The target is a DUF3768 domain-containing protein from a Hyphomicrobiales bacterium.

Target sequence: MEQLNYKIAQLNDECRQSGGRIGRLMLTEGFKVTFPIVDIAEINELVATYNDFNEENDPHSEHDMGFFDYQNYKIIWRIDYYDIDLNYRSEDPSNSQITTRVLTIMLASNY

Starting minibinder sequence: QSFFDELEEVAEEFAERHNVRVKVVDDPEYDEDLGMNVYYVYVYDPDDEDFDEDNYLGELTYYAEDEDDDDFIFLIFLLVRLIRKLKNN

Co-folded model of the target and the binder:
């Protein structure tokens, strides 16, 4: 596992490891209709424990997206940075006081 | 009907998936200081015939406002906490 001391990556890891409780969890419609709620919870836990970051999939070491297989599906997760009101992109993603992190989980086929 | 009914249904799905038994306490308490309902969910061994508050696999105390917002997301977070309790116990 490679870890860089970036503030943004640290905040992203906290959001992800909380399953989006720190910030906000969003599920795409295609993802929600594909799985029973107990599978969605399992997938959310798999996102929380995800650590497969490398130079190919995370070239800026921000820890802001990833993917993995669940059953016969490829799951994608990503973190986007919005202001507190979720109206516009955040002006400073390293400042948690003005940023809401949105963790989105989706199927690769819906990307 | 109510958030409690949804919680029971989801807890039963969890119990079936993970081969455990679940007890959702029927009478949630309202905490006036927090302005929230307090729910108790216990997870215990499928071989136990009776629930025992002193001997269970996992416990979750969940606080929810009286307002019915984002129940689906809250149920996901409850389930994740139960999954983690099973893994750690």

Every structure and effect described here comes from computer prediction, not from measurement.

## Mutant 1

The binder receives p.Val10Leu and p.Arg17His in its first helix and p.Leu75Met in its second. Val10 packs against the target's Ile37, Leu75 grazes that residue, and Arg17 forms a salt bridge with the target's Asp39.

This mutant ranks far lower, so the starting design stays. The model cannot place it reliably on the target, leaving the new contacts and the responsible substitution unknown.

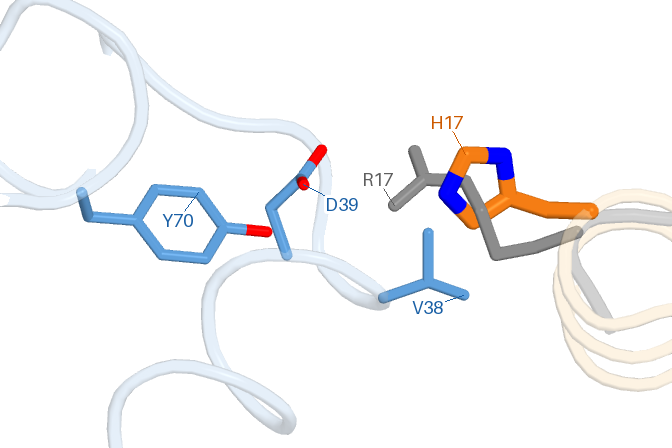
Binder p.Arg17His, overlaid on the earlier pose near target Val38, Asp39 and Tyr70, with the old side chain gray, the new one orange and target residues blue. Throughout, dashed lines are the polar contacts of just the one model drawn; the discussion ignores those that don't recur across predictions.

## Mutant 2

In the first helix, p.Phe14Leu replaces an aromatic ring resting on the target's Val38.

Computed binding goes up, and this becomes the best design so far. Leu14 still covers Val38. Binder Val10 leaves target Ile37, but the second helix gains contacts, including a salt bridge from Asp71 to target Arg21. The smaller side chain may let both helices settle more closely.

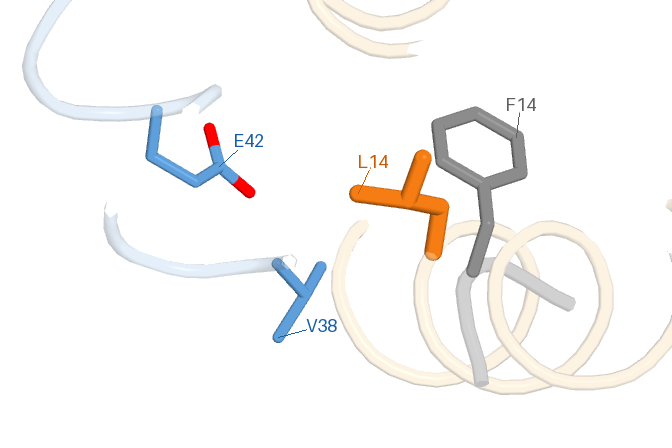
Binder p.Phe14Leu beside target Val38 and Glu42.

## Mutant 3

Next come p.Glu13Gln, p.Ile73Leu and p.Phe74His. The original residues lie against the target's Val38, Ile37 and Arg21, respectively.

The modelled interface improves, and all three are carried forward. Gln13 stays on Val38, Leu73 reaches target Leu25 and Ile40, and His74 adds a hydrogen bond to its packing on Arg21. Binder Asp70 also gains a backbone hydrogen bond with Arg21. Polar partners plausibly suit that arginine, though no single substitution can be credited.

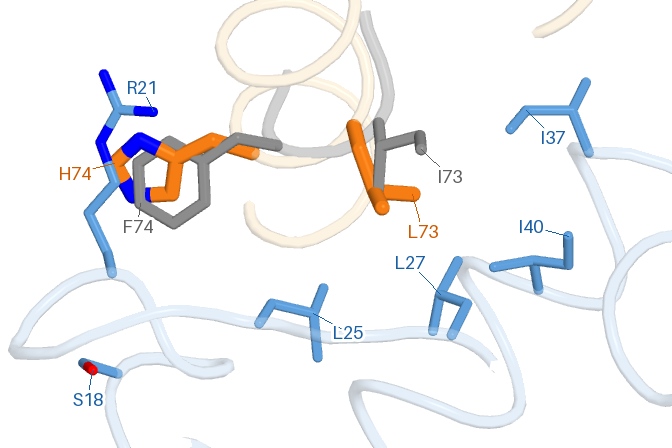
Binder p.Ile73Leu and p.Phe74His among target Ser18, Arg21, Leu25, Ile37 and Ile40.

## Mutant 4

The second helix takes p.Phe77Gln, p.Val80Tyr and p.Arg84Tyr. Phe77 spans the target's Ser18, Gly19, Asn44, Glu45 and Ala48, while Val80 sits on Ala41, Glu42 and Glu45. Arg84 pairs with target Glu42 and touches Leu46.

The mutant is expected to be a much weaker binder and is discarded. Gln77 reaches only Ala41 and Asn44, Tyr80 keeps valine's partners, and Tyr84 makes no lasting contact. Losing the broad aromatic cover and crowding position 80 may both contribute.

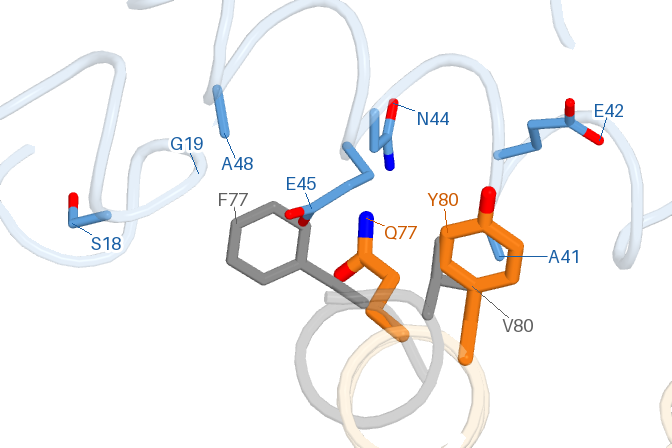
Binder p.Phe77Gln and p.Val80Tyr near target Ser18, Gly19, Ala41, Glu42, Asn44, Glu45 and Ala48.

## Mutant 5

On its own, p.Val80Phe enlarges the side chain facing the target's Ala41, Glu42 and Glu45.

Computed binding goes down, so valine stays. Phe80 touches the glutamates but not Ala41, and binder Tyr62 and Asp71 lose their bonds to target Arg21. The ring is probably too bulky where the helices meet.

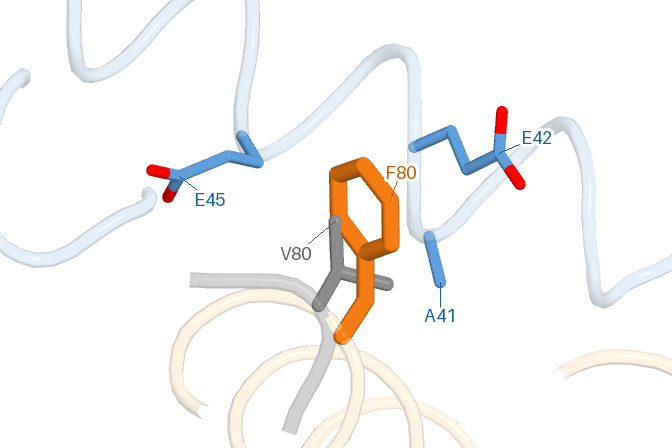
Binder p.Val80Phe against target Ala41, Glu42 and Glu45.

## Mutant 6

With p.Arg17Asn, the binder gives up an arginine that leans on target Val38 and pairs with Asp39.

The substitution is predicted to be harmless, but brings no gain and is not kept. Asn17 only brushes Val38 and Glu42 of the target. The salt bridge seems dispensable, perhaps because water competes well for such charges.

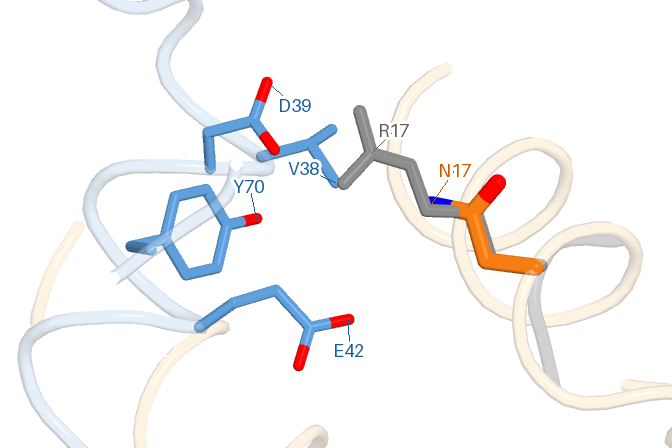
Binder p.Arg17Asn near target Val38, Asp39 and Glu42.

## Mutant 7

This mutant combines p.Leu14Met, p.Arg17Met and p.Val80Ala. Leu14 and Arg17 share the target's Val38, Arg17 also pairs with Asp39, and Val80 meets Ala41, Glu42 and Glu45.

It ranks lower than the best design so far and is dropped. Both methionines retain Val38, and Met17 adds Glu42, but Ala80 hardly reaches its neighbors. A gap at position 80 is a plausible cause, although the methionines cannot be cleared.

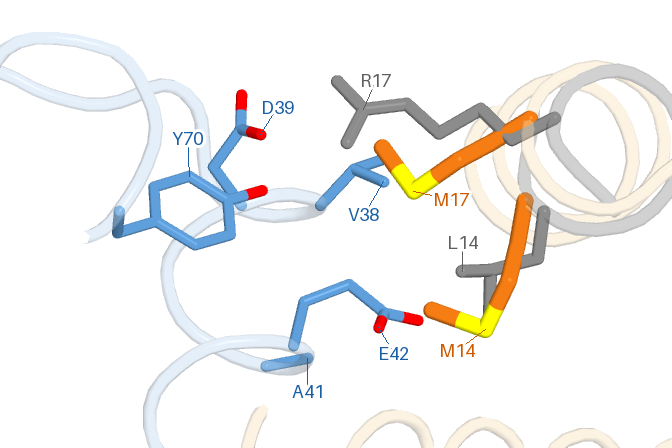
Binder p.Arg17Met and p.Leu14Met around target Val38, Asp39, Ala41 and Glu42.

## Mutant 8

Here p.Asp71Phe, p.Leu73Phe and p.Arg81Lys alter the second helix. Asp71 pairs with target Arg21, and Leu73 rests on Leu25 and Ile40. Arg81 forms a salt bridge with target Glu45 and a hydrogen bond to the Gln17 backbone.

The modelled interface deteriorates, and the combination is set aside. Phe73 extends onto target Ile37, Ala41 and Asn44, and Lys81 holds Glu45, but Phe71 finds no stable partner. Wider packing may not make up for the bonds lost around Arg21.

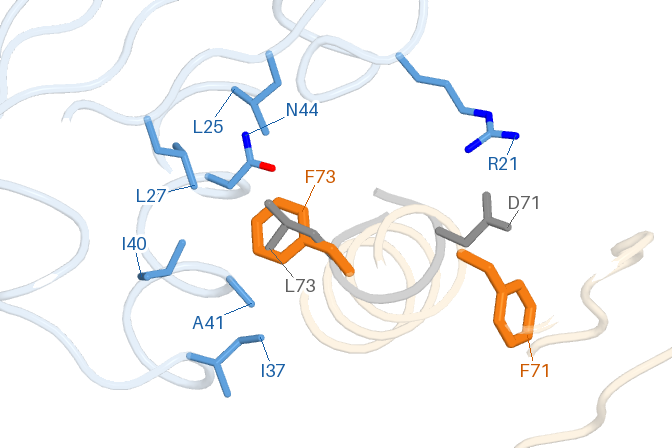
Binder p.Leu73Phe and p.Asp71Phe near target Arg21, Leu25, Ile37, Ile40, Ala41 and Asn44.

## Mutant 9

In the first helix, p.His18Asn replaces a ring that both packs against target Glu42 and hydrogen-bonds to it.

This is predicted to be harmful, so histidine remains. Asn18 makes only glancing contact with Glu42. Although polar, it is probably too short to do the same job.

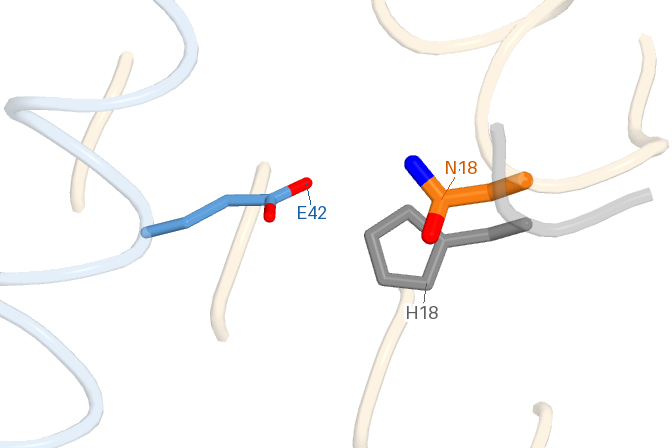
Binder p.His18Asn beside target Glu42.

## Mutant 10

The substitution p.His18Leu puts a nonpolar side chain in place of the histidine bonded to target Glu42.

Computed binding falls, and the mutant is dropped. Leu18 scarcely meets Glu42 and cannot donate a hydrogen bond from its side chain. New salt bridges from binder Arg17 and Arg84 apparently do not compensate.

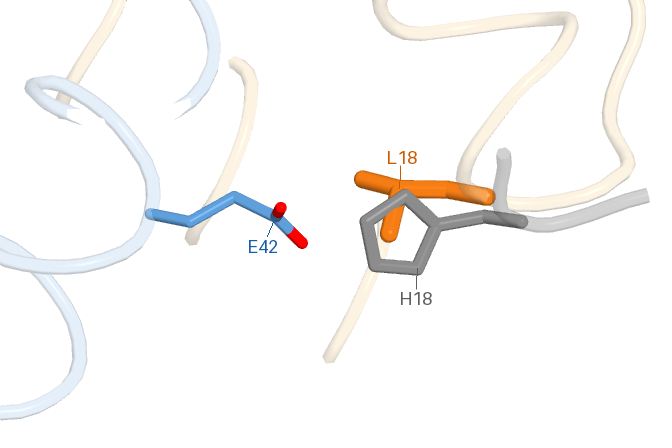
Binder p.His18Leu beside target Glu42.

## Mutant 11

With p.Asp70Asn, the binder loses a charge at a residue linked to target Arg21 by a backbone hydrogen bond.

The ranking is essentially unchanged, and aspartate stays. Asn70 only grazes Arg21, suggesting that neither the charge nor that bond matters much.

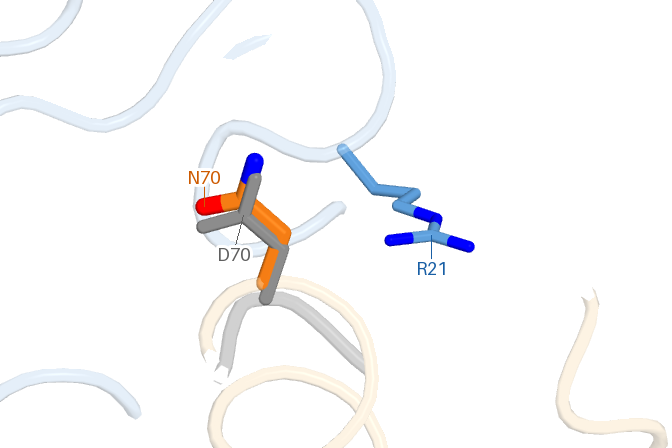
Binder p.Asp70Asn near target Arg21.

## Mutant 12

One position along, p.Asp71Leu replaces the binder's salt-bridge partner for target Arg21.

A weaker binder is expected, and the substitution is not kept. Leu71 has no persistent target contact, and binder Asp70 and His74 also lose their hydrogen bonds to Arg21. Asp71 may hold the arginine where its other partners can reach it.

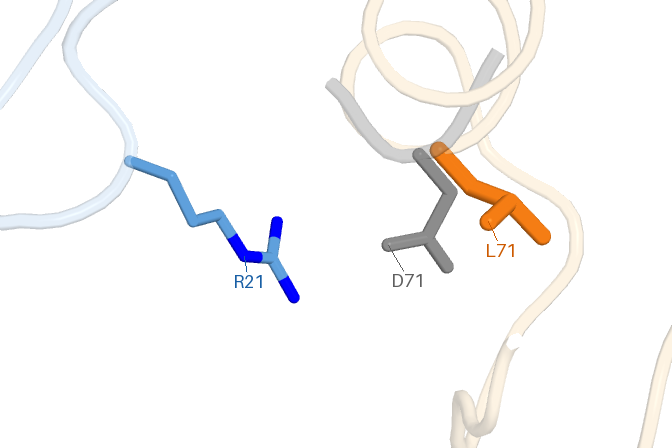
Binder p.Asp71Leu near target Arg21.

## Mutant 13

Late in the second helix, p.Arg84Met removes a salt bridge with target Glu42 and a contact with Leu46.

Computed binding holds level, leaving the best design so far in place. Met84 just skims target Glu45, while binder Arg17 picks up Glu42, possibly compensating. Binder Asp71 also releases target Arg21, so losing that bridge is not always costly.

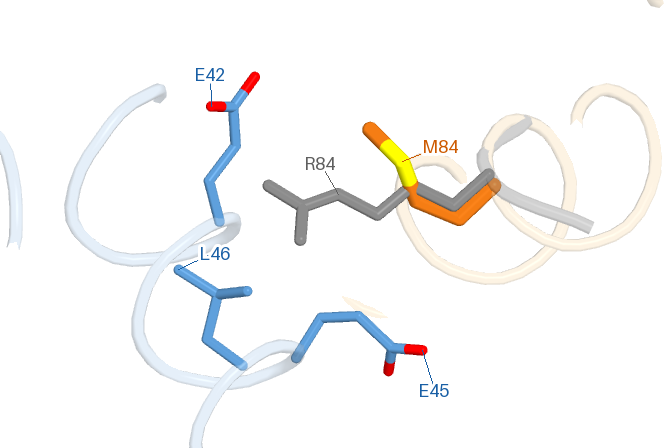
Binder p.Arg84Met near target Glu42, Glu45 and Leu46.

## Mutant 14

The substitution p.Ile76Pro falls within the second helix, where isoleucine covers the target's Ile37 and Ala41.

It is predicted to be harmless but is not adopted. Pro76 keeps only a faint contact with Ala41. Proline usually disrupts helices, and the contacts do not clearly explain this tolerance.

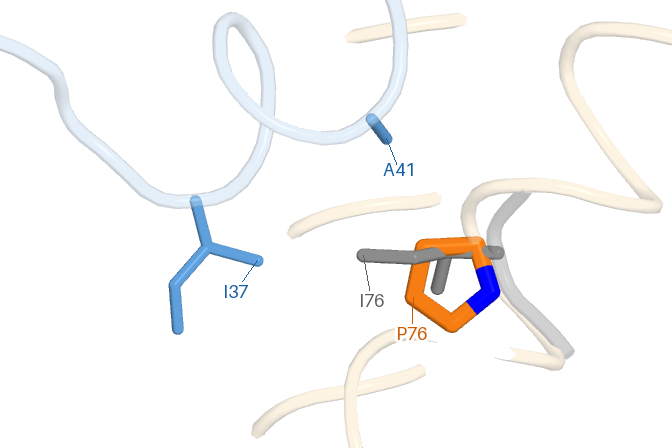
Binder p.Ile76Pro facing target Ile37 and Ala41.

## Mutant 15

Now p.Arg81Lys is made alone, replacing the arginine that engages the target's Glu45 and Gln17 backbone.

The substitution is predicted to be helpful, giving a new best design so far. Lys81 lets go of Gln17 but keeps the Glu45 salt bridge. Binder Arg84 gains its own bridge to Glu45, plus packing on Glu42 and a hydrogen bond to its backbone. The slimmer lysine may make room for this, and the result points to one or both phenylalanines as the problem in mutant 8.

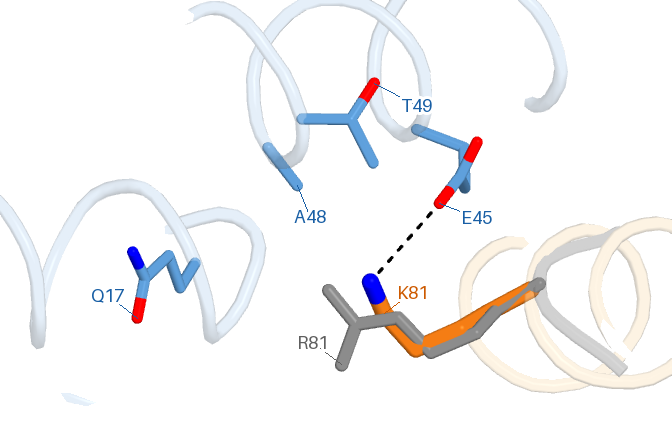
Binder p.Arg81Lys among target Gln17, Glu45, Ala48 and Thr49.

## Mutant 16

With p.Asp70Glu, the binder lengthens an acidic residue that now only brushes target Arg21.

The modelled interface neither improves nor deteriorates, so aspartate is retained. Glu70 lightly touches target Arg21 and Arg24 without forming a salt bridge, consistent with a peripheral position.

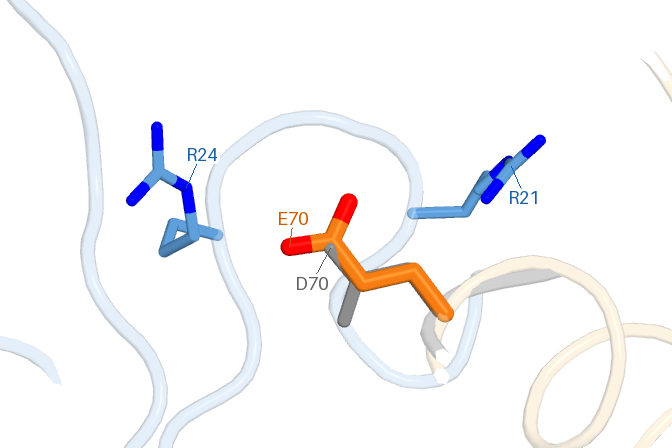
Binder p.Asp70Glu near target Arg21 and Arg24.

## Mutant 17

The substitution p.His18Tyr offers a larger ring where histidine packs on and hydrogen-bonds to target Glu42.

This mutant ranks lower and is discarded. Tyr18 keeps the hydrogen bond but loses the packing, and binder Val80 and Arg84 also lose contacts with Glu42. A donor alone seems insufficient, and histidine's size probably matters too.

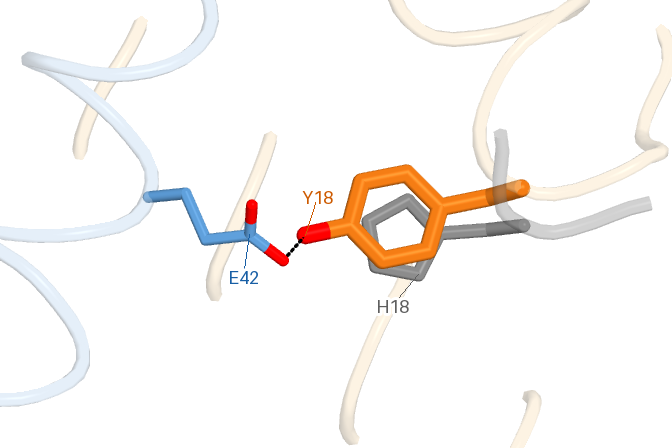
Binder p.His18Tyr beside target Glu42.

## What the target favors

The best design overall is mutant 15, carrying p.Glu13Gln, p.Phe14Leu, p.Ile73Leu, p.Phe74His and p.Arg81Lys. It ranks far higher than the start, with a confidently predicted interface.

Final sequence: QSFFDELEEVAEQLAERHNVRVKVVDDPEYDEDLGMNVYYVYVYDPDDEDFDEDNYLGELTYYAEDEDDDDFLHLIFLLVKLIRKLKNN

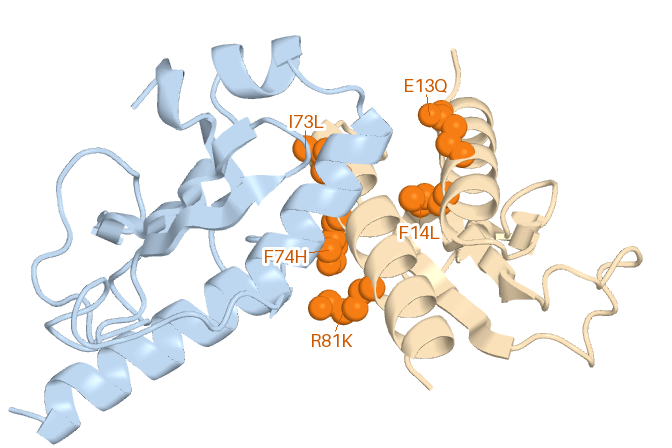
The final complex, with the target pale blue, the binder pale orange and side chains that differ from the start as orange spheres.

The predictions favor modest nonpolar side chains against the target's helix: leucine over phenylalanine at binder position 14, on Val38, and valine at 80, on Ala41. Binder Phe77 supplies broad aromatic packing, though it was never changed alone.

Around this packing, the target's charges appear to want well-fitted polar partners. Target Glu42 prefers histidine at binder position 18, and Glu45 is better served by lysine than arginine at 81. Target Arg21 is met by binder Asp71, supported by hydrogen bonds from Tyr62 and His74.

Binder positions 17, 70, 76 and 84 tolerate the single substitutions tried, without gain. The predictions argue against a bulky ring at 80, a nonpolar residue at 71, and asparagine, leucine or tyrosine at 18.